# Mutating a nanobody against an ECF-type sigma factor

The target is an RNA polymerase ECF-type sigma factor from Gammaproteobacteria.

Target sequence: MSIWYRLQVNQNQHGLYALANRMLGNQLEAEDVVQDTFIKLWQHKEGGGQFEKAWLYKVTRNQCLDIIRRRKHAYEYQIAQAVGSDVSPSATEVVLNDELSGEIEKAINQLDEPYKSLLVMREVNGLSYQVLADSLDLSLSQTKVYLHRARKQLKESLEKTYA

Starting nanobody, numbered sequentially rather than by an antibody scheme: QVQLQESGGGLVQPGGSLRLSCAASGSTFSIDLTGWYRQDPGKGRELVALIRSNGSTNYAGSVKGRFTISRDNAKNTVYLEMSSLKPEDTAVYYCNAIIFLWGNTTLDFWGQGTQVTVSS

A model of the two together, with the target as the first chain:
Amino acid sequence: MSIWYRLQVNQNQHGLYALANRMLGNQLEAEDVVQDTFIKLWQHKEGGGQFEKAWLYKVTRNQCLDIIRRRKHAYEYQIAQAVGSDVSPSATEVVLNDELSGEIEKAINQLDEPYKSLLVMREVNGLSYQVLADSLDLSLSQTKVYLHRARKQLKESLEKTYA
Amino acid sequence: QVQLQESGGGLVQPGGSLRLSCAASGSTFSIDLTGWYRQDPGKGRELVALIRSNGSTNYAGSVKGRFTISRDNAKNTVYLEMSSLKPEDTAVYYCNAIIFLWGNTTLDFWGQGTQVTVSS
């Protein structure tokens, strides 16, 4: 295992985990995604590929989005199987405890892609605009415009909640 | 906060038709899954029709061929077109909306219901 590879793990593993855990809400799944990302880095390093921080975040994010998509499909399948059956009414979800923090999290969560990813990776992970652009396959100018829009949408969502 | 308002219920003769509407308001957020449920007093709610964000649908066998669920994204409204109505379709009809969030969290919203009565 090369010094370069260990350096990539040391520099990036906590940031990748923070993103994956936020996306998945499950520590074991987040750890697995981060581990798989570094396995792919090692395999591509052996193949002579060039890798950078943006690639690590792109791979991690895409794998988390795949997991989220599979969760949605599994839920929809279960509901579709209940069509025609009597079911107990579900309770309406209510956000309690530290309502301001919960409302900020909900507002971020309801942003569309790529705005949600841009906002989280910029504000939580502290990624540079160039790393954001490369990880999301955007131009630098698109990245700046989209991040501005993401911040505006978040502000508007929070103002409606507390108006 | 998403609010759902059902409308279009009422009294109708057997063989008649109604169109139920479920208007979503209070947010511009995408709804992932919308369902129509119906309930007799003292029973659980039966899921009779389902529409996904991609437009695909499912129906209960008791209503298949008679009910059609559809969505108008411009109006942020889901419809249930009911035809060839039978007395056993008499129920309170509820609209349900589901939003999937990061963090393995699901938001689940219900309307207050609209009465459908099918009697001669």

Every structure here is predicted, and every change in binding comes from a computational model's assessment of those structures, with nothing measured.

## CDR2 and CDR3 at target Tyr75 and Glu76

The first candidate combines N54D in CDR2 with T106Y in CDR3, and it outperforms the starting design in silico. Binder position 54 has no lasting target contact as either Asn or Asp. Thr106 only grazes target Glu93, whereas the larger Tyr106 lies against target Tyr75 and hydrogen-bonds to it. Meanwhile, binder Ser53 gains a hydrogen bond to target Glu76, and binder Arg52 loses its salt bridge to that residue. The tyrosine contact is a tempting explanation, but neither mutation is tested alone. Both carry forward in the incumbent, the best design so far.

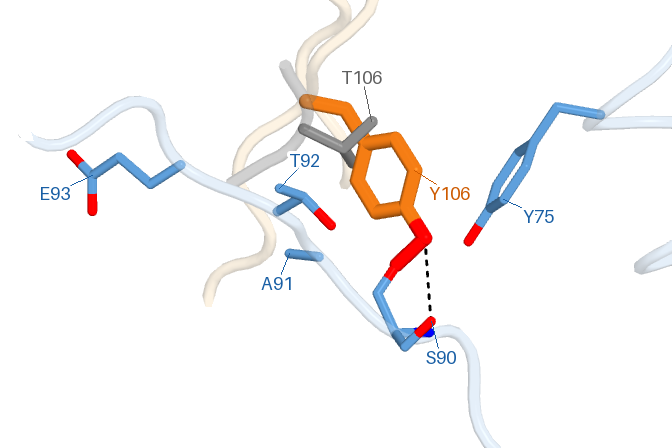
T106Y, with the old side chain in gray, the new one in orange, and target Tyr75 and Ser90 through Glu93 in blue. Dashes in these pictures mark polar contacts in a single prediction; a bond that most other predictions lack is treated as absent in the text.

Y106H leaves predicted binding about where it was. Histidine keeps both the packing and the hydrogen bond with target Tyr75, so a smaller polar ring can apparently do the same job. The incumbent retains Tyr106.

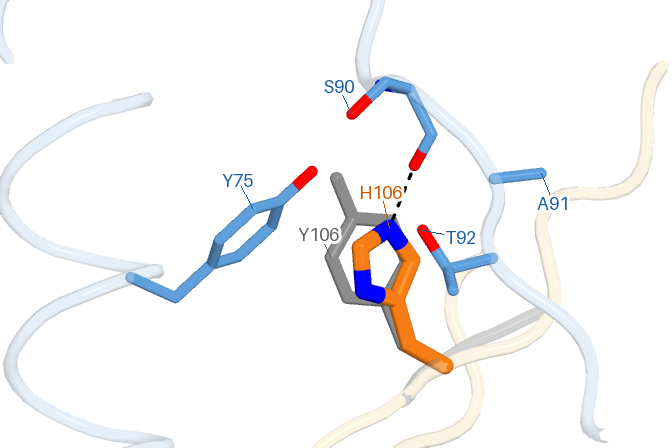
Y106H beside target Tyr75, Ser90, Ala91 and Thr92.

F100N, also in CDR3, is predicted to weaken binding greatly. The incumbent's Phe100 rests against Lys72, Tyr75 and Glu76 on a target helix. A small polar amide probably cannot replace that broad ring surface, although the model fails to place the mutant reliably, so its contacts are unknown.

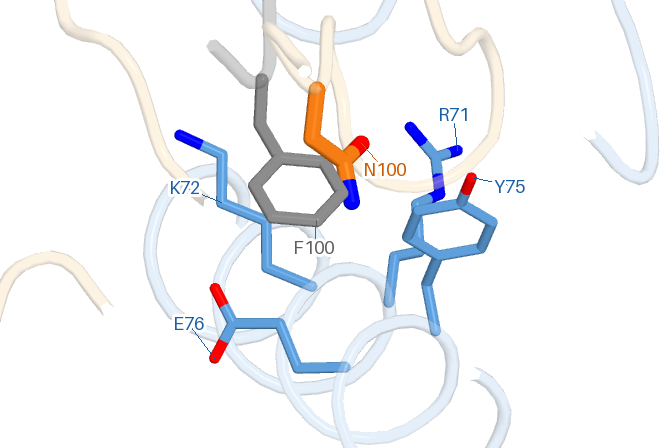
F100N with target Arg71, Lys72, Tyr75 and Glu76.

The CDR2 mutation S53R is far inferior by the score. Ser53 hydrogen-bonds to target Glu76 through both its backbone and its side chain, while the arginine candidate has no dependable binding geometry. Arginine near glutamate looks attractive on charge alone, but this spot may only have room for a short hydrogen-bonding group.

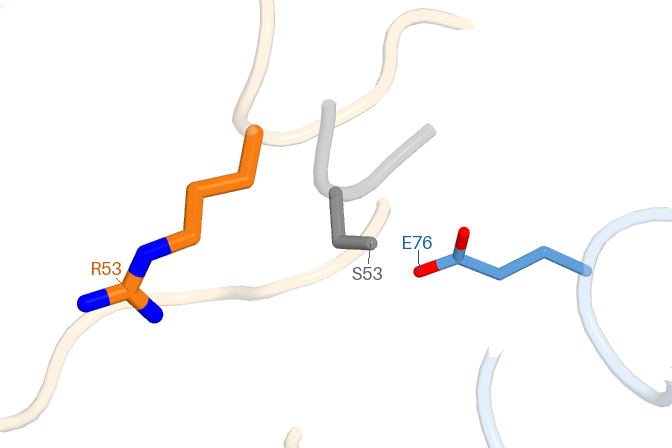
S53R next to target Glu76.

## CDR1 and CDR3 along the target's helices and loops

Pairing L33H in CDR1 with Y106M is computed to be unfavorable. Leu33 sits against target Tyr75 and Glu76, and histidine shifts that contact to Glu76 and Ile79. Met106 still touches target Tyr75 and adds Ala91 and Val94, but gives up the hydrogen bond. Elsewhere, binder Ser30 loses its hydrogen bond to target Asp112, and binder Leu107 comes away from target Gln110. These losses may outweigh the new packing, but the cost cannot be assigned to either mutation.

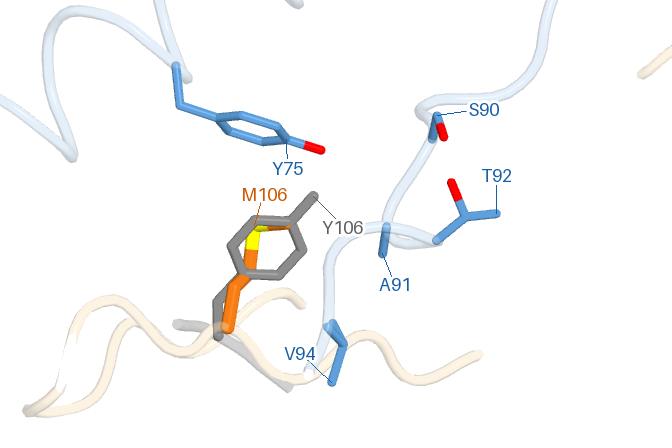
Y106M among target Tyr75, Ser90, Ala91, Thr92 and Val94.

With D32Q in CDR1, the nanobody underperforms badly in silico. Asp32 lies against target Lys72 and forms a salt bridge with it, and the glutamine version yields no trustworthy complex. Lost charge pairing is the likely cause, though glutamine is also longer than aspartate.

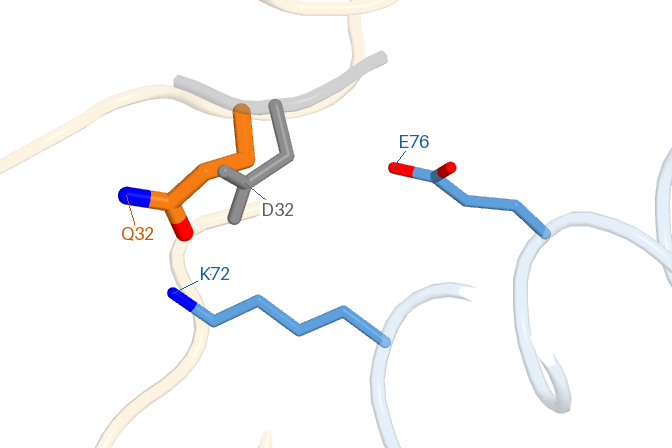
D32Q with target Lys72 and Glu76.

Together, the CDR3 mutations N104G and Y106D are predicted to weaken binding. Asn104 rests on target Arg71, while glycine only brushes that residue, Met23 and Leu24. Asp106 keeps just a trace of the contact with target Tyr75 and no hydrogen bond. Binder Trp102 does gain contact with target Ile68, but shortening both side chains plausibly removes more than that restores.

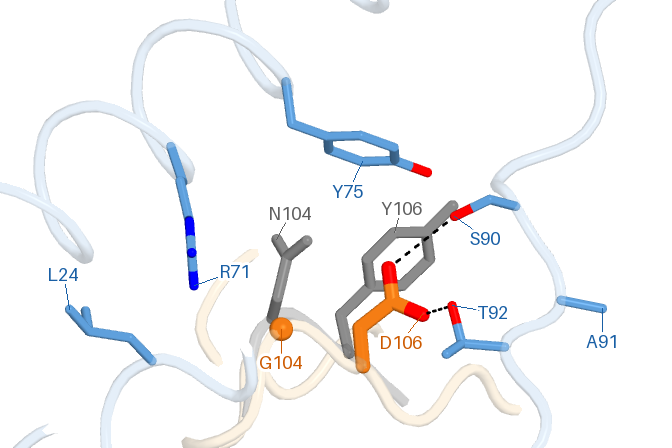
N104G and Y106D with target Leu24, Arg71, Tyr75 and Ser90 through Thr92.

F29Y in CDR1 is level with the incumbent by the score and is not kept. Either ring makes only glancing contact with target Asp112, and the added hydroxyl seems to find no partner.

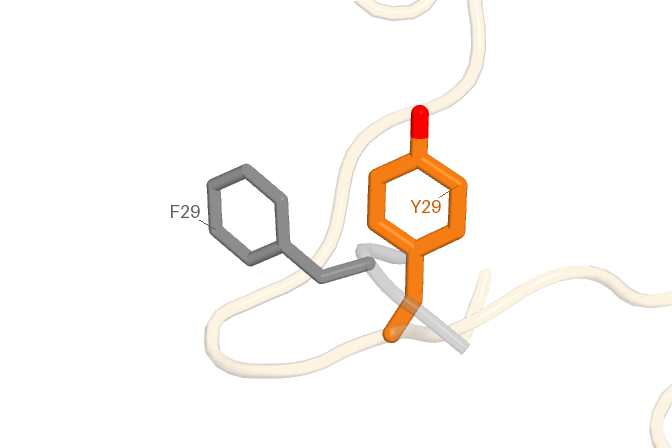
F29Y, with the old binder superimposed on the new pose and no target residue near enough to draw.

Y106E is computed to be roughly neutral. Glutamate gives up the packing and hydrogen bond with target Tyr75, and instead lies against target Ala91 and forms a backbone-to-backbone hydrogen bond with target Thr92. Position 106 therefore does not require a ring, perhaps because contact with this target loop can substitute for contact with the helix. Tyr106 stays.

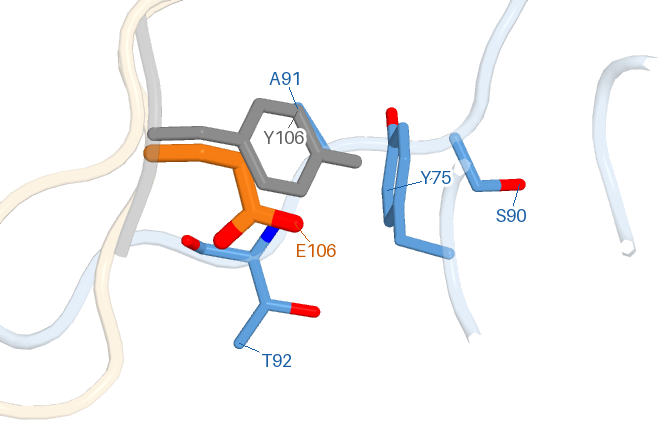
Y106E near target Tyr75, Ser90, Ala91 and Thr92.

A candidate carrying F29I in CDR1 and D108F in CDR3 underperforms the incumbent in silico. Ile29 trades a faint touch on target Asp112 for packing against Gln110. Phe108 settles on target Val94 and Val95, where aspartate had only skimmed Pro89. Both look like local gains, but binder Leu33 loses its contact with target Tyr75. That loss may contribute, though the contacts do not clearly explain the result.

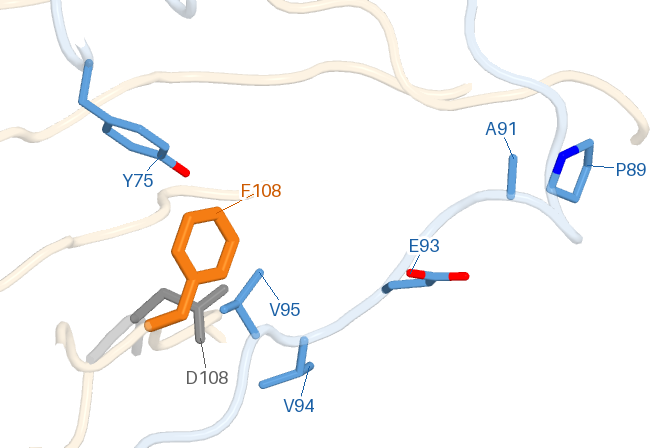
D108F with target Tyr75, Pro89, Ala91, Glu93, Val94 and Val95.

## The CDR3 tip at target Arg22 and Met23

G103I with Y106H is computed to be strongly unfavorable. In the incumbent, the Gly103 backbone hydrogen-bonds to the backbones of target Arg22 and Met23, while Tyr106 engages target Tyr75. The double mutant cannot be positioned with confidence. Since Y106H alone is about neutral, suspicion falls on G103I: a bulky, branched side chain could block the close approach or the loop shape that glycine allows.

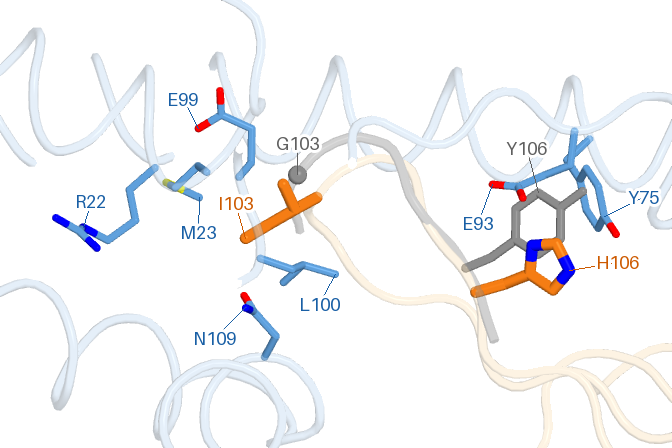
G103I and Y106H with target residues including Arg22, Met23, Tyr75 and Asn109.

W102F is predicted to weaken binding sharply. Trp102 nestles among target Arg22, Met23, Lys116 and Val120, with a backbone hydrogen bond to target Asn109. Phenylalanine keeps that bond and the Met23 and Lys116 contacts, but exchanges Arg22 and Val120 for target Leu65 and Ile68. Next door, binder Gly103 loses its backbone bond to target Arg22. The larger indole may both fill this site and hold the loop in position for backbone pairing.

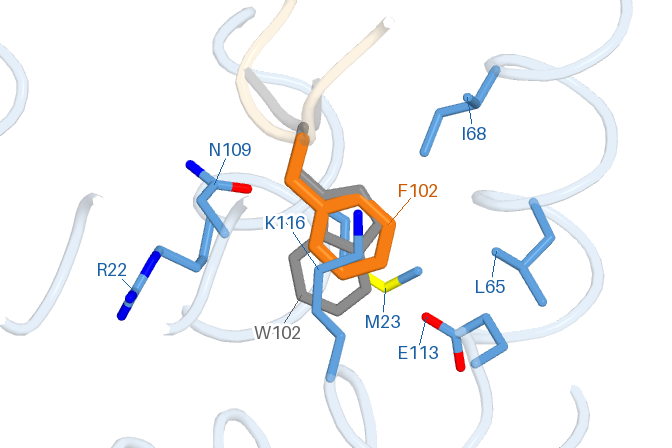
W102F among target Arg22, Met23, Leu65, Ile68, Asn109, Glu113 and Lys116.

## CDR2 and the base of CDR3

By the score, L50N in CDR2 is far inferior to the incumbent. Leu50 covers a hydrophobic patch made of target Ile79, Ala80 and Val83, and no convincing arrangement emerges with asparagine. Those target side chains offer an amide no hydrogen-bonding partners, which would make it costly to bury.

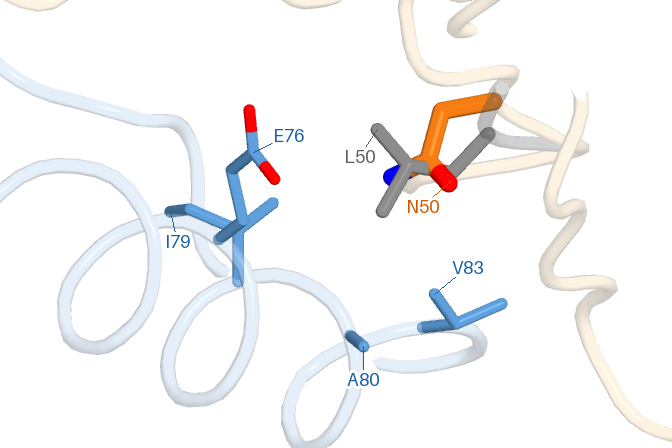
L50N, with the variant overlaid on the earlier design's pose, beside target Glu76, Ile79, Ala80 and Val83.

I98F, at the base of CDR3, underperforms by a wide margin in silico. Ile98 has only marginal contact with target Tyr75 and Pro89, whereas phenylalanine presses against target Ile79. However, hydrogen bonds vanish between binder Ser53 and target Glu76, binder Trp102 and target Asn109, and binder Gly103 and target Arg22. The extra bulk appears to shift how the nanobody sits, so even a lightly contacting residue may have little room to grow.

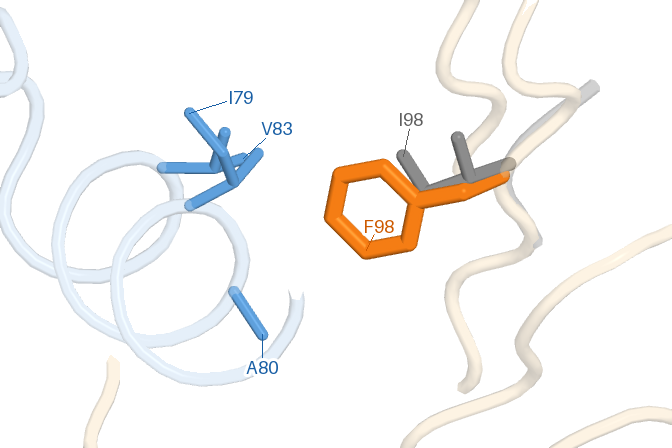
I98F, with the old binder superimposed on the new pose, near target Ile79, Ala80 and Val83.

The CDR2 pair L50M and N58W is computed to be highly unfavorable. Leu50 lies on target Ile79, Ala80 and Val83, and binder Asn58 also leans on Ala80. The mutant's placement is too uncertain to read contacts from. A longer chain and a large indole might overcrowd the patch despite being hydrophobic, but their effects cannot be separated.

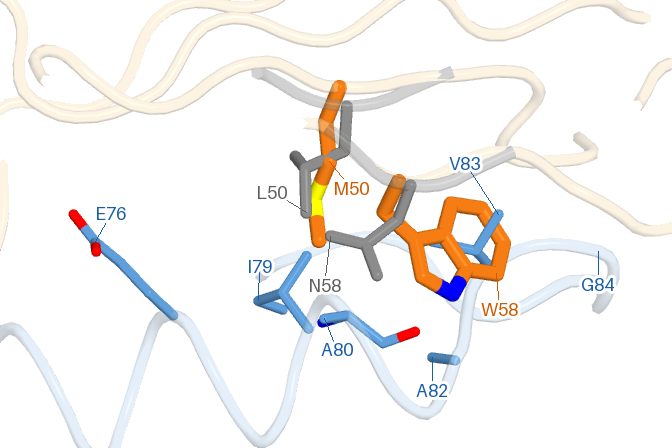
L50M and N58W, with the variant overlaid on the earlier design's pose, near target Glu76, Ile79, Ala80 and Ala82 through Gly84.

I99R in CDR3 is predicted to strengthen binding, and it becomes the incumbent. Ile99 makes no persistent target contact. Arginine reaches a salt bridge with target Asp112 and hydrogen-bonds to the backbones of target Gln110 and Leu111, while binder framework Tyr37 gains contact with target Val87. The long side chain and its guanidinium group suit a site offering both a carboxylate and backbone carbonyls. These gains presumably outweigh any repulsion from nearby target Lys116.

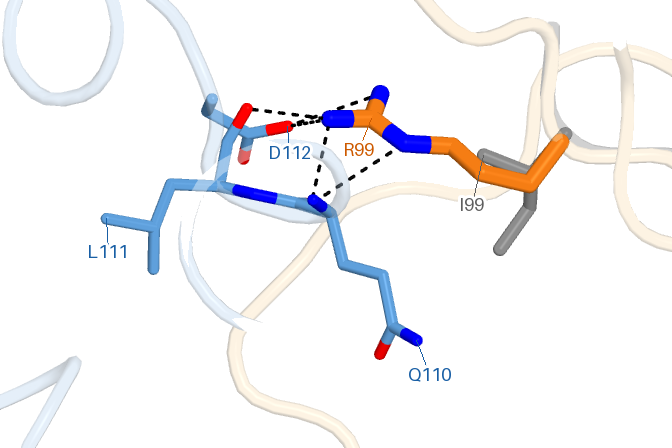
I99R with target Gln110, Leu111 and Asp112.

## The whole interface

The best design overall carries N54D, I99R and T106Y. It is far superior to the starting nanobody by the score, and its interface is predicted with confidence.

Final sequence: QVQLQESGGGLVQPGGSLRLSCAASGSTFSIDLTGWYRQDPGKGRELVALIRSDGSTNYAGSVKGRFTISRDNAKNTVYLEMSSLKPEDTAVYYCNAIRFLWGNTYLDFWGQGTQVTVSS

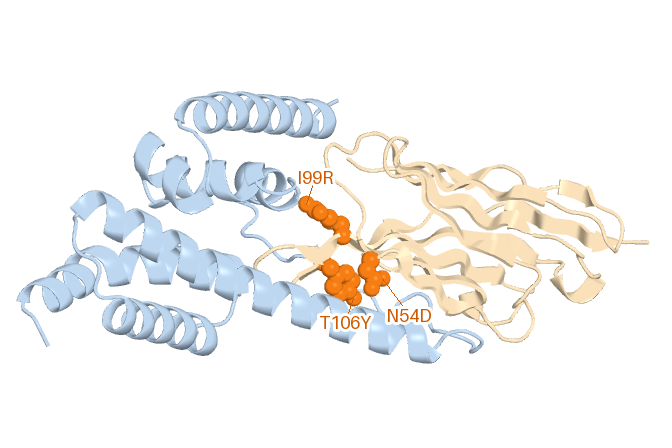
The final complex, with the target in pale blue, the binder in pale orange and the side chains changed by N54D, I99R and T106Y as orange spheres.

Along the target helix from Lys72 to Ala80, the predictions favor an acidic binder residue at 32 for Lys72, an aromatic ring at 100, a small hydrogen-bonding residue at 53 for Glu76, and leucine at 50 for the hydrophobic patch. At the CDR3 tip, they favor tryptophan at 102 and glycine at 103, which pairs with the backbone of target Arg22 and Met23. Binder framework Arg45 and Leu47 add backbone bonds to target Val87 and Gly84, though no candidate tests them.

At binder position 99, the model prefers an arginine that reaches target Asp112 and the adjacent backbone. Position 106 is more permissive, with Tyr, His and Glu performing alike, and the final Tyr106 packs against target Tyr75 without its earlier hydrogen bond. Position 29 accepts Phe or Tyr.

The predictions argue against small polar replacements at 50 or 100, removing the charge at 32, shrinking the ring at 102, and adding bulk at 53, 98 or probably 103. Be wary, too, of new hydrophobic contacts that come at the expense of hydrogen bonds elsewhere in the interface.